Client: My target is a YchJ-like middle NTF2-like domain-containing protein from Alphaproteobacteria: MSASCPCQSGKDFAACCQPFLESRALPETAEQLMRSRYSAYATKQLEYLKDTLWPRYQKSFSAVDTAAYLEQTQWVGLEILSTEKGLASDAIGSVLFCAKYIAQGKFGEQRELSLFKKRKGRWYYVEPLQEGSRL

The starting nanobody is: QVQLVETGGGLVQPGGSLRLSCTASGFTIDDFTMNWVRQAPGKGLEWLSSIYPLSGSLTYADSVKGRFTISRDNAKNTLYLQMNSLQPDDTAVYFCARDLFPGGPTQFAKWGQGTQVTVSS

The two are predicted to dock like this:
């Protein structure tokens, strides 16, 4: 029985996020990148999280601090609420999502409108946007 | 080395105003999400406001919307919090914080040492 993808796309991990996490393919859309970053949080893939940040932010990435955060958080669900642009032919996109987690025995949610940009053929996570923002 | 130094706290009467400053060194403040957070006596940390690095977008906790304004001066590498209409329950130590990365959790941010704000008649 193959494992379901942590990102809750309904696909097997091997057919969804795993190729991206293993650097065998690149996400083609902002949503694919967002889902792969969620799966990286869920499976504690620090290098993937660093490598998919907007390039100027990668220099200040702290592996130690990020590892501590990942150790304290269990990701238990993802819902994509909307997207704007972010298709394979676009260079900018946004994804509104709700991610569910357990930290220190308590249930929590992270709701975020996230900005993504493509540079030199690769999608990157840039930063949150204020919800309601349009591209 | 990363440092954040808050100033501008003090004693103020209810209804009064204060402006807090947070001077950063060892990094450029418009490369990171910057935050104001407070801790009232005997209470946990309360996030107040954020400013995002590329967009400059602002967000506020409901408890301070309309009364507090976050801003930054990139030339001075300084973050500000203008606090108006202060009330006794705004009494707290106020911290500025730099997130690990945009969208990162503030609980793992780099923090200043804080500045005390006391609102009392």
């Amino acid at each position: 029985m193959s494992a379901s993808c942590p990102c809750q796309s309904g696909k097997d991990f091997a057919a969804c996020c795993q190729p991206f996490l293993e650097s065998r393919a690149l996400p083609e859309t902002a949503e694919q990148l967002m889902r792969s970053r969620y799966s990286a949080y869920a499976t504690k893939q620090l290098e993937y999280l660093k490598d998919t940040l907007w390039p100027r932010y990668q220099k200040s990435f702290s592996a130690v601090d990020t590892a501590a955060y990942l150790e304290q958080t269990q990701w238990v669900g993802l819902e994509i609420l909307s997207t704007e642009k972010g298709l394979a032919s676009d260079a900018i996109g946004s994804v509104l999502f709700c991610a569910k987690y357990i930290a220190q025995g308590k249930f929590g949610e992270q709701r975020e409108l996230s900005l993504f940009k493509k540079r030199k053929g690769r999608w990157y996570y840039v930063e949150p946007l204020q919800e309601g923002s349009r591209l | 080395q990363v440092q954040l130094v808050e100033t501008g706290g003090g004693l103020v009467q209810p209804g009064g105003s204060l402006r807090l400053s947070c001077t950063a060194s060892g990094f450029t403040i418009d490369d990171f999400t910057m935050n104001w957070v407070r801790q009232a006596p005997g209470k946990g940390l309360e996030w107040l406001s954020s400013i995002y690095p590329l967009s400059g977008s602002l967000t506020y906790a409901d408890s301070v919307k309309g009364r507090f304004t976050i801003s930054r001066d990139n030339a001075k590498n300084t973050l500000y919090l203008q606090m108006n209409s202060l009330q006794p329950d705004d009494t707290a130590v106020y911290f500025c914080a730099r997130d690990l990365f945009p969208g990162g959790p503030t609980q793992f941010a780099k923090w200043g040492q804080g500045t005390q704000v006391t609102v009392s008649s």

Where do they meet?

Consultant: Numbering each chain sequentially, CDR1 meets target R56 and S60, CDR2 lies along target Y57 and V126 to L129, and CDR3 reaches target L53, Y57, F61, D65 and Y69. All structures and outcomes here are computed, with no experiment behind them.

Client: With the start as the reference, what does F32->Q + G103->N do?

Consultant: Predicted affinity falls. Binder F32 rests on target S60, while G103 grazes target E112, Y125 and P128. The mutant has no reliable pose, so the cause is unclear.

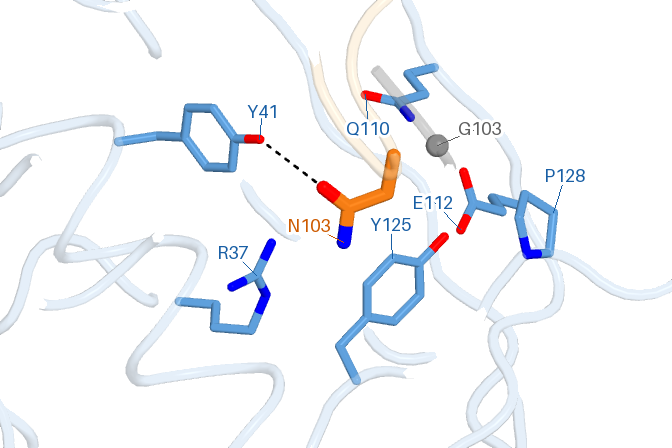
G103->N near target E112, Y125 and P128, with the old residue gray, the new orange and the target blue. Dashes in these pictures mark polar contacts in a single prediction; the text follows the consensus of the predictions, so the two can differ.

Client: And P53->Y + P102->F?

Consultant: That is predicted to be very damaging. Both prolines lean on target Y57. Large aromatics may crowd it or reshape the loops, but the mutant's placement is uncertain.

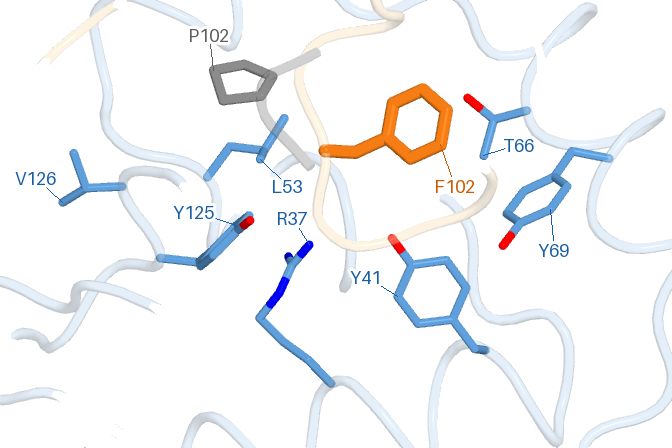
P102->F, overlaid on the reference pose, near target Y41, L53 and T66.

Client: What about F32->L + Y52->F + G103->L?

Consultant: Predicted affinity is much lower, with no trustworthy pose. Binder Y52, against target P128 and L129, loses its hydroxyl, F32 loses its ring, and G103 gains bulk it may have no room for.

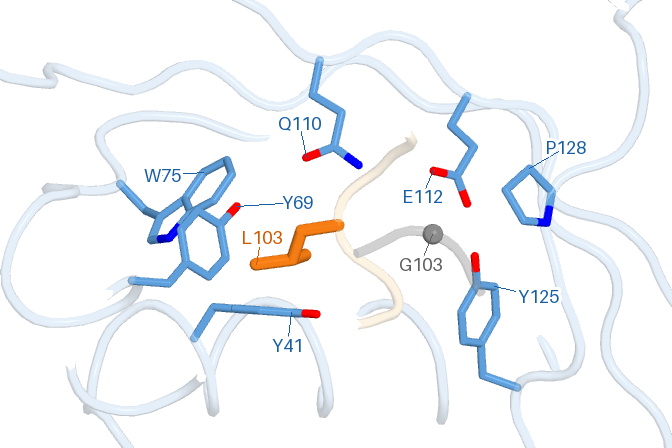
G103->L, overlaid on the reference pose, near target E112, Y125 and P128.

Client: S55->T + P102->S + F108->I?

Consultant: This mutant is predicted to be damaging and cannot be placed confidently. In the reference, S55 hydrogen-bonds to target E127, P102 touches target Y57, and F108 makes no lasting contact. Losing proline's rigidity may contribute.

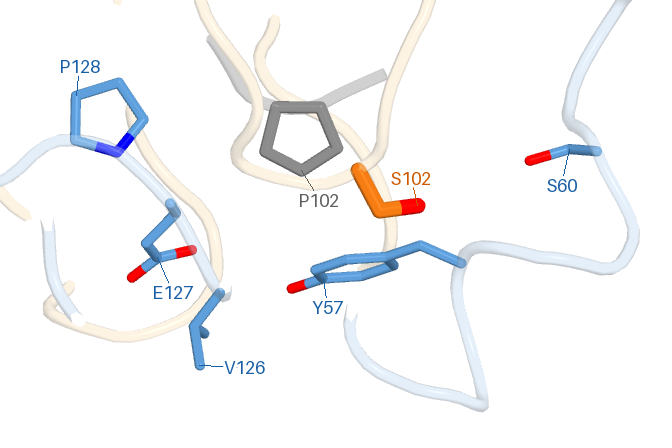
P102->S, overlaid on the reference pose, near target Y57 and S60.

Client: How does D31->I + F101->W fare?

Consultant: Predicted affinity falls. Isoleucine cannot keep binder D31's salt bridge to target R56, and tryptophan may be too large where F101 meets target L53 and F61. No dependable pose confirms either idea.

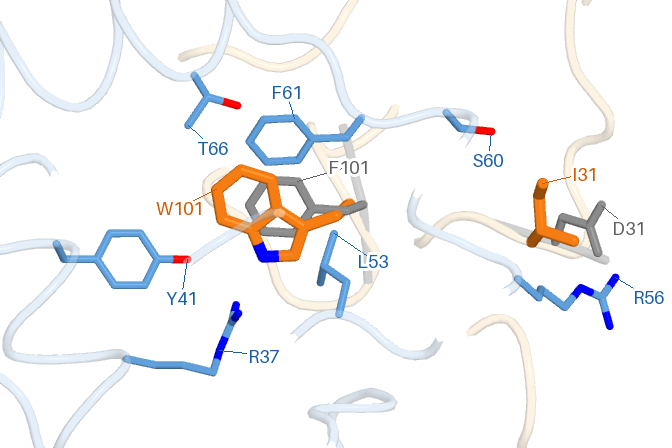
D31->I + F101->W near target L53, R56 and F61.

Client: And Y52->F + S55->T + S57->R?

Consultant: It is predicted to be tolerated, with little change, so the reference stays. Binder positions 54 and 55 lose their hydrogen bonds to target E127. In possible compensation, R57 forms a salt bridge with E127 and bonds to target P128's backbone, while F52 still packs against P128.

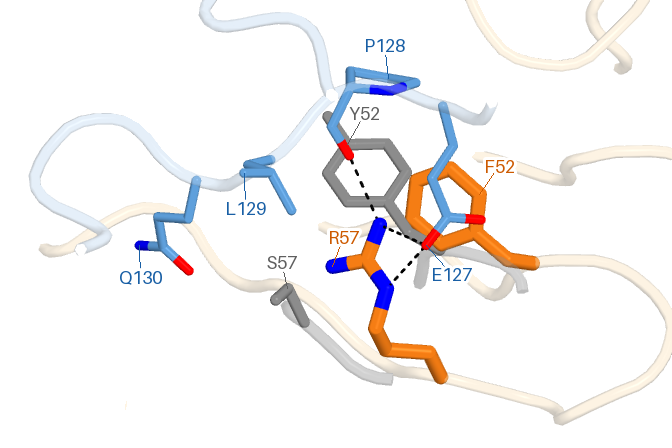
Y52->F + S57->R beside target E127 to Q130.

Client: What of L54->Y + F101->I?

Consultant: Predicted affinity rises sharply, making this the reference. Binder Y54 keeps leucine's contacts with target V126 and E127, and adds packing on target W54, a hydrogen bond to K117 and a backbone bond to Y57. A ring with a polar tip seems to suit this mixed patch. Binder I101 touches target F61 and T66, and D31 gains a bond to target S60. Neither swap can take sole credit.

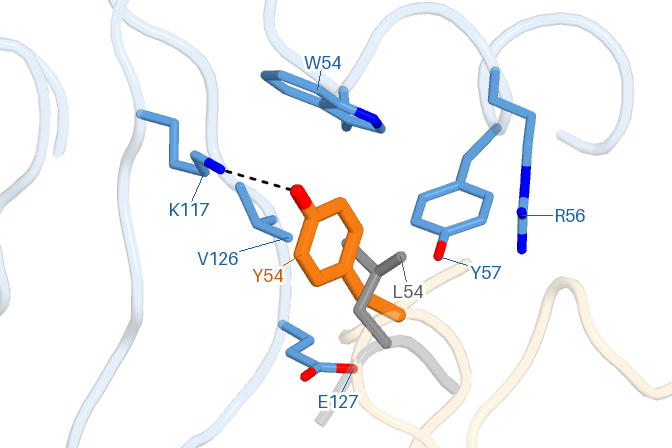
L54->Y among target W54, K117, V126 and E127.

Client: From there, T33->F + Y54->R + P102->I?

Consultant: Predicted affinity is far lower, and no convincing pose emerges. Arginine would put positive charge near target K117, phenylalanine adds bulk near target P128, and isoleucine replaces a proline seated on target L53 and Y57. Any could matter.

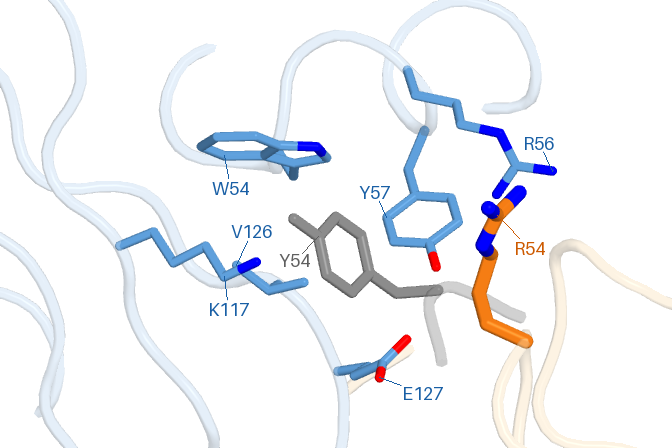
Y54->R near target W54, R56 and K117.

Client: P53->A + Q107->R?

Consultant: The pair is predicted to be strongly damaging. Binder A53 trades packing on target Y57 for a backbone bond to E127, and R107 loses glutamine's faint touch on target Y69. The proline may be bracing CDR2.

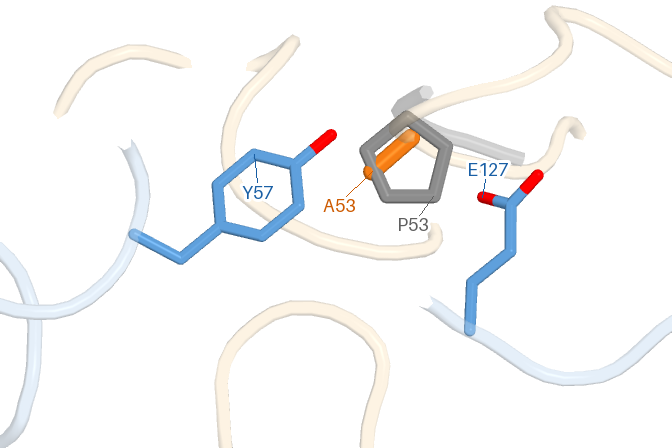
P53->A beside target Y57 and E127.

Client: What happens with Y54->M + G103->N?

Consultant: Predicted affinity falls steeply. Binder M54 still touches target W54 and V126 but lacks the bond to K117. Binder N103 gains contacts with target Y57 and V126 while P102 leaves Y57, so the added side chain may displace its neighbor.

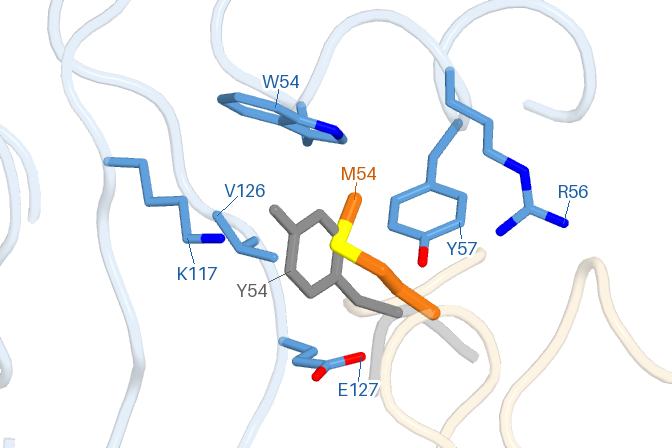
Y54->M near target W54, K117 and V126.

Client: And P105->N + Q107->Y + F108->H?

Consultant: This is predicted to be highly advantageous and becomes the reference. Binder N105 gives up proline's packing on target Y69 for a backbone bond to Q110, while Y107 takes over against Y69. Binder H108 has no stable contact. CDR3 may sit better overall, since I101 also gains target L53 and P102 gains target S60.

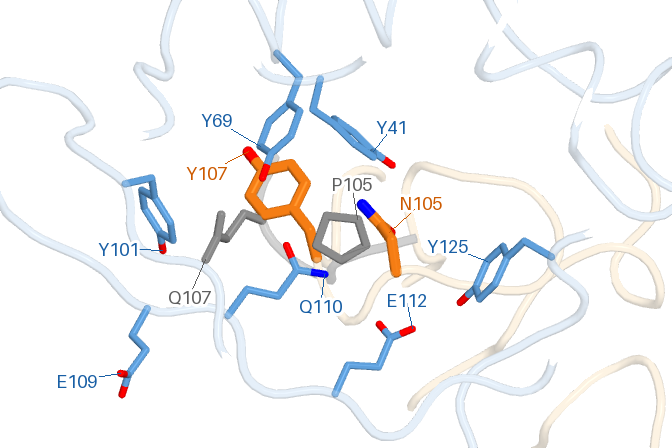
P105->N + Q107->Y near target Y69 and Q110.

Client: How about P53->A + Y107->I?

Consultant: Predicted affinity is lower, although binder I107 reaches target Y69, W75 and Q110. Binder A53 again loses the packing on target Y57, which points toward the proline without isolating it.

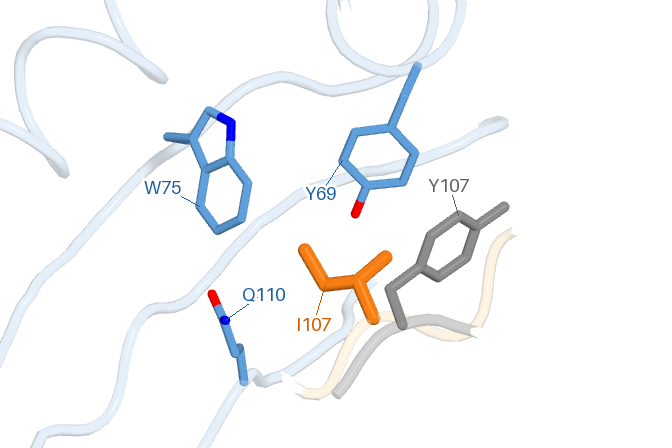
Y107->I near target Y69, W75 and Q110.

Client: T33->I + S55->T?

Consultant: Predicted affinity falls a long way. Binder I33 packs against target P128, and T55 keeps both bonds to target E127. Binder I101 and P102 slip off target L53, but other contacts appear, so the contacts don't explain so large a drop.

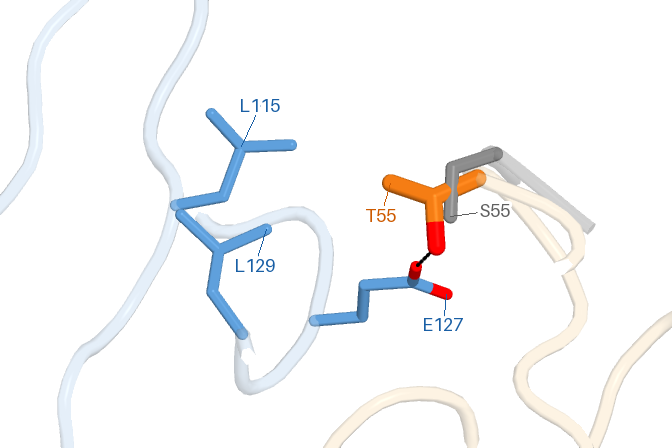
S55->T near target L115, E127 and L129.

Client: What does P102->M + N105->V + Y107->V do?

Consultant: It is predicted to be severely damaging. Binder P102 sits on target L53, Y57, S60 and F61, whereas M102 lies toward target Y41, T66, Y69 and L70. Both valines touch target Y69, and the bond to Q110 disappears. The loop seems to rearrange, with new contacts failing to repay the old.

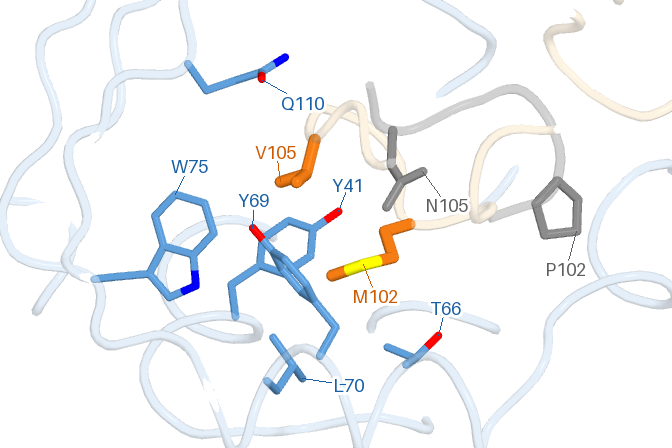
P102->M + N105->V near target Y41, Y69 and W75, with the reference overlaid on the mutant's pose.

Client: And N105->S + Y107->Q?

Consultant: Predicted affinity is higher, so this becomes the reference. Binder S105 hydrogen-bonds to target Q110 and E112, Q107 bonds to target Y101, and T106 now covers target Y69. Polar side chains plausibly suit these hydrogen-bonding strand residues.

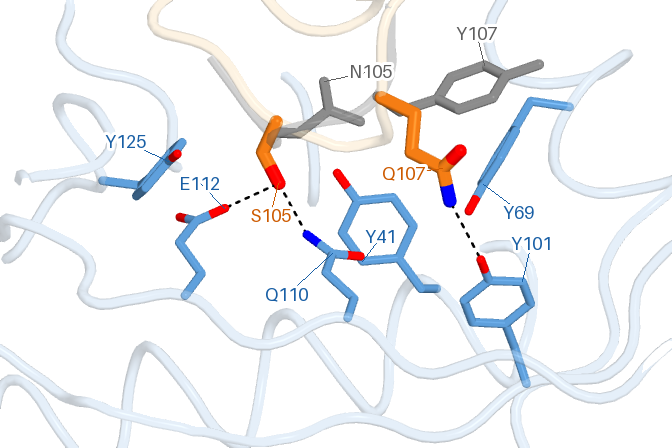
N105->S + Y107->Q near target Y101, Q110 and E112.

Client: What about G104->A + S105->M?

Consultant: Predicted affinity is much lower. Binder G104's backbone bond to target Y125 vanishes, as do S105's bonds to target Q110 and E112, and both replacements only skim the surface. This stretch may need small residues to approach closely.

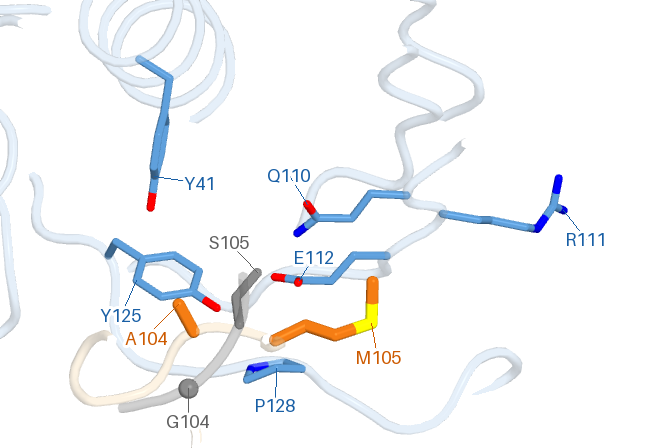
G104->A + S105->M near target Q110, E112 and Y125.

Client: Which design is best overall?

Consultant: The one carrying L54->Y + F101->I + P105->S + F108->H, with position 107 back at glutamine. Its modelled interface is confident, and its predicted affinity is far higher than the start's: QVQLVETGGGLVQPGGSLRLSCTASGFTIDDFTMNWVRQAPGKGLEWLSSIYPYSGSLTYADSVKGRFTISRDNAKNTLYLQMNSLQPDDTAVYFCARDLIPGGSTQHAKWGQGTQVTVSS

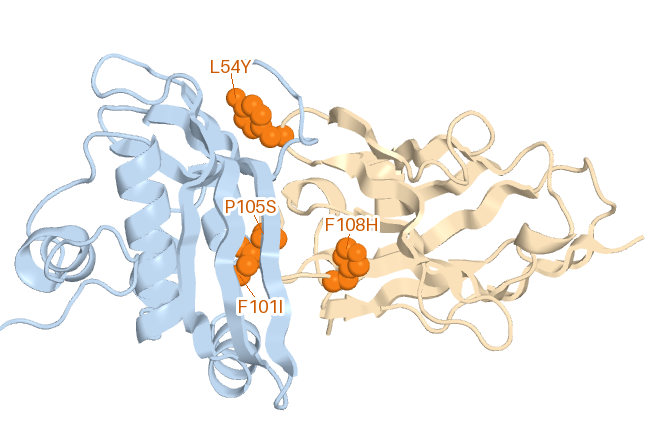
The final complex, with the target pale blue, the binder pale orange and side chains that differ from the start as orange spheres.

Client: So what does this target want from a binder?

Consultant: In CDR2, the predictions favor proline at 53 against target Y57, tyrosine at 54 spanning target W54, K117 and V126, and a polar partner for target E127, such as serine at 55. In CDR1, they favor keeping D31 and F32 against target S60.

In CDR3, they favor isoleucine at 101 and proline at 102 on the hydrophobic patch around target L53, then glycines at 103 and 104 near target Y125. Serine at 105 and glutamine at 107 supply hydrogen bonds to target Q110, E112 and Y101.

They disfavor replacing either proline, enlarging the glycines, or putting arginine or methionine at 54, and extra contacts alone do not ensure higher predicted affinity. Every mutant combines swaps, so each single-position preference remains an inference.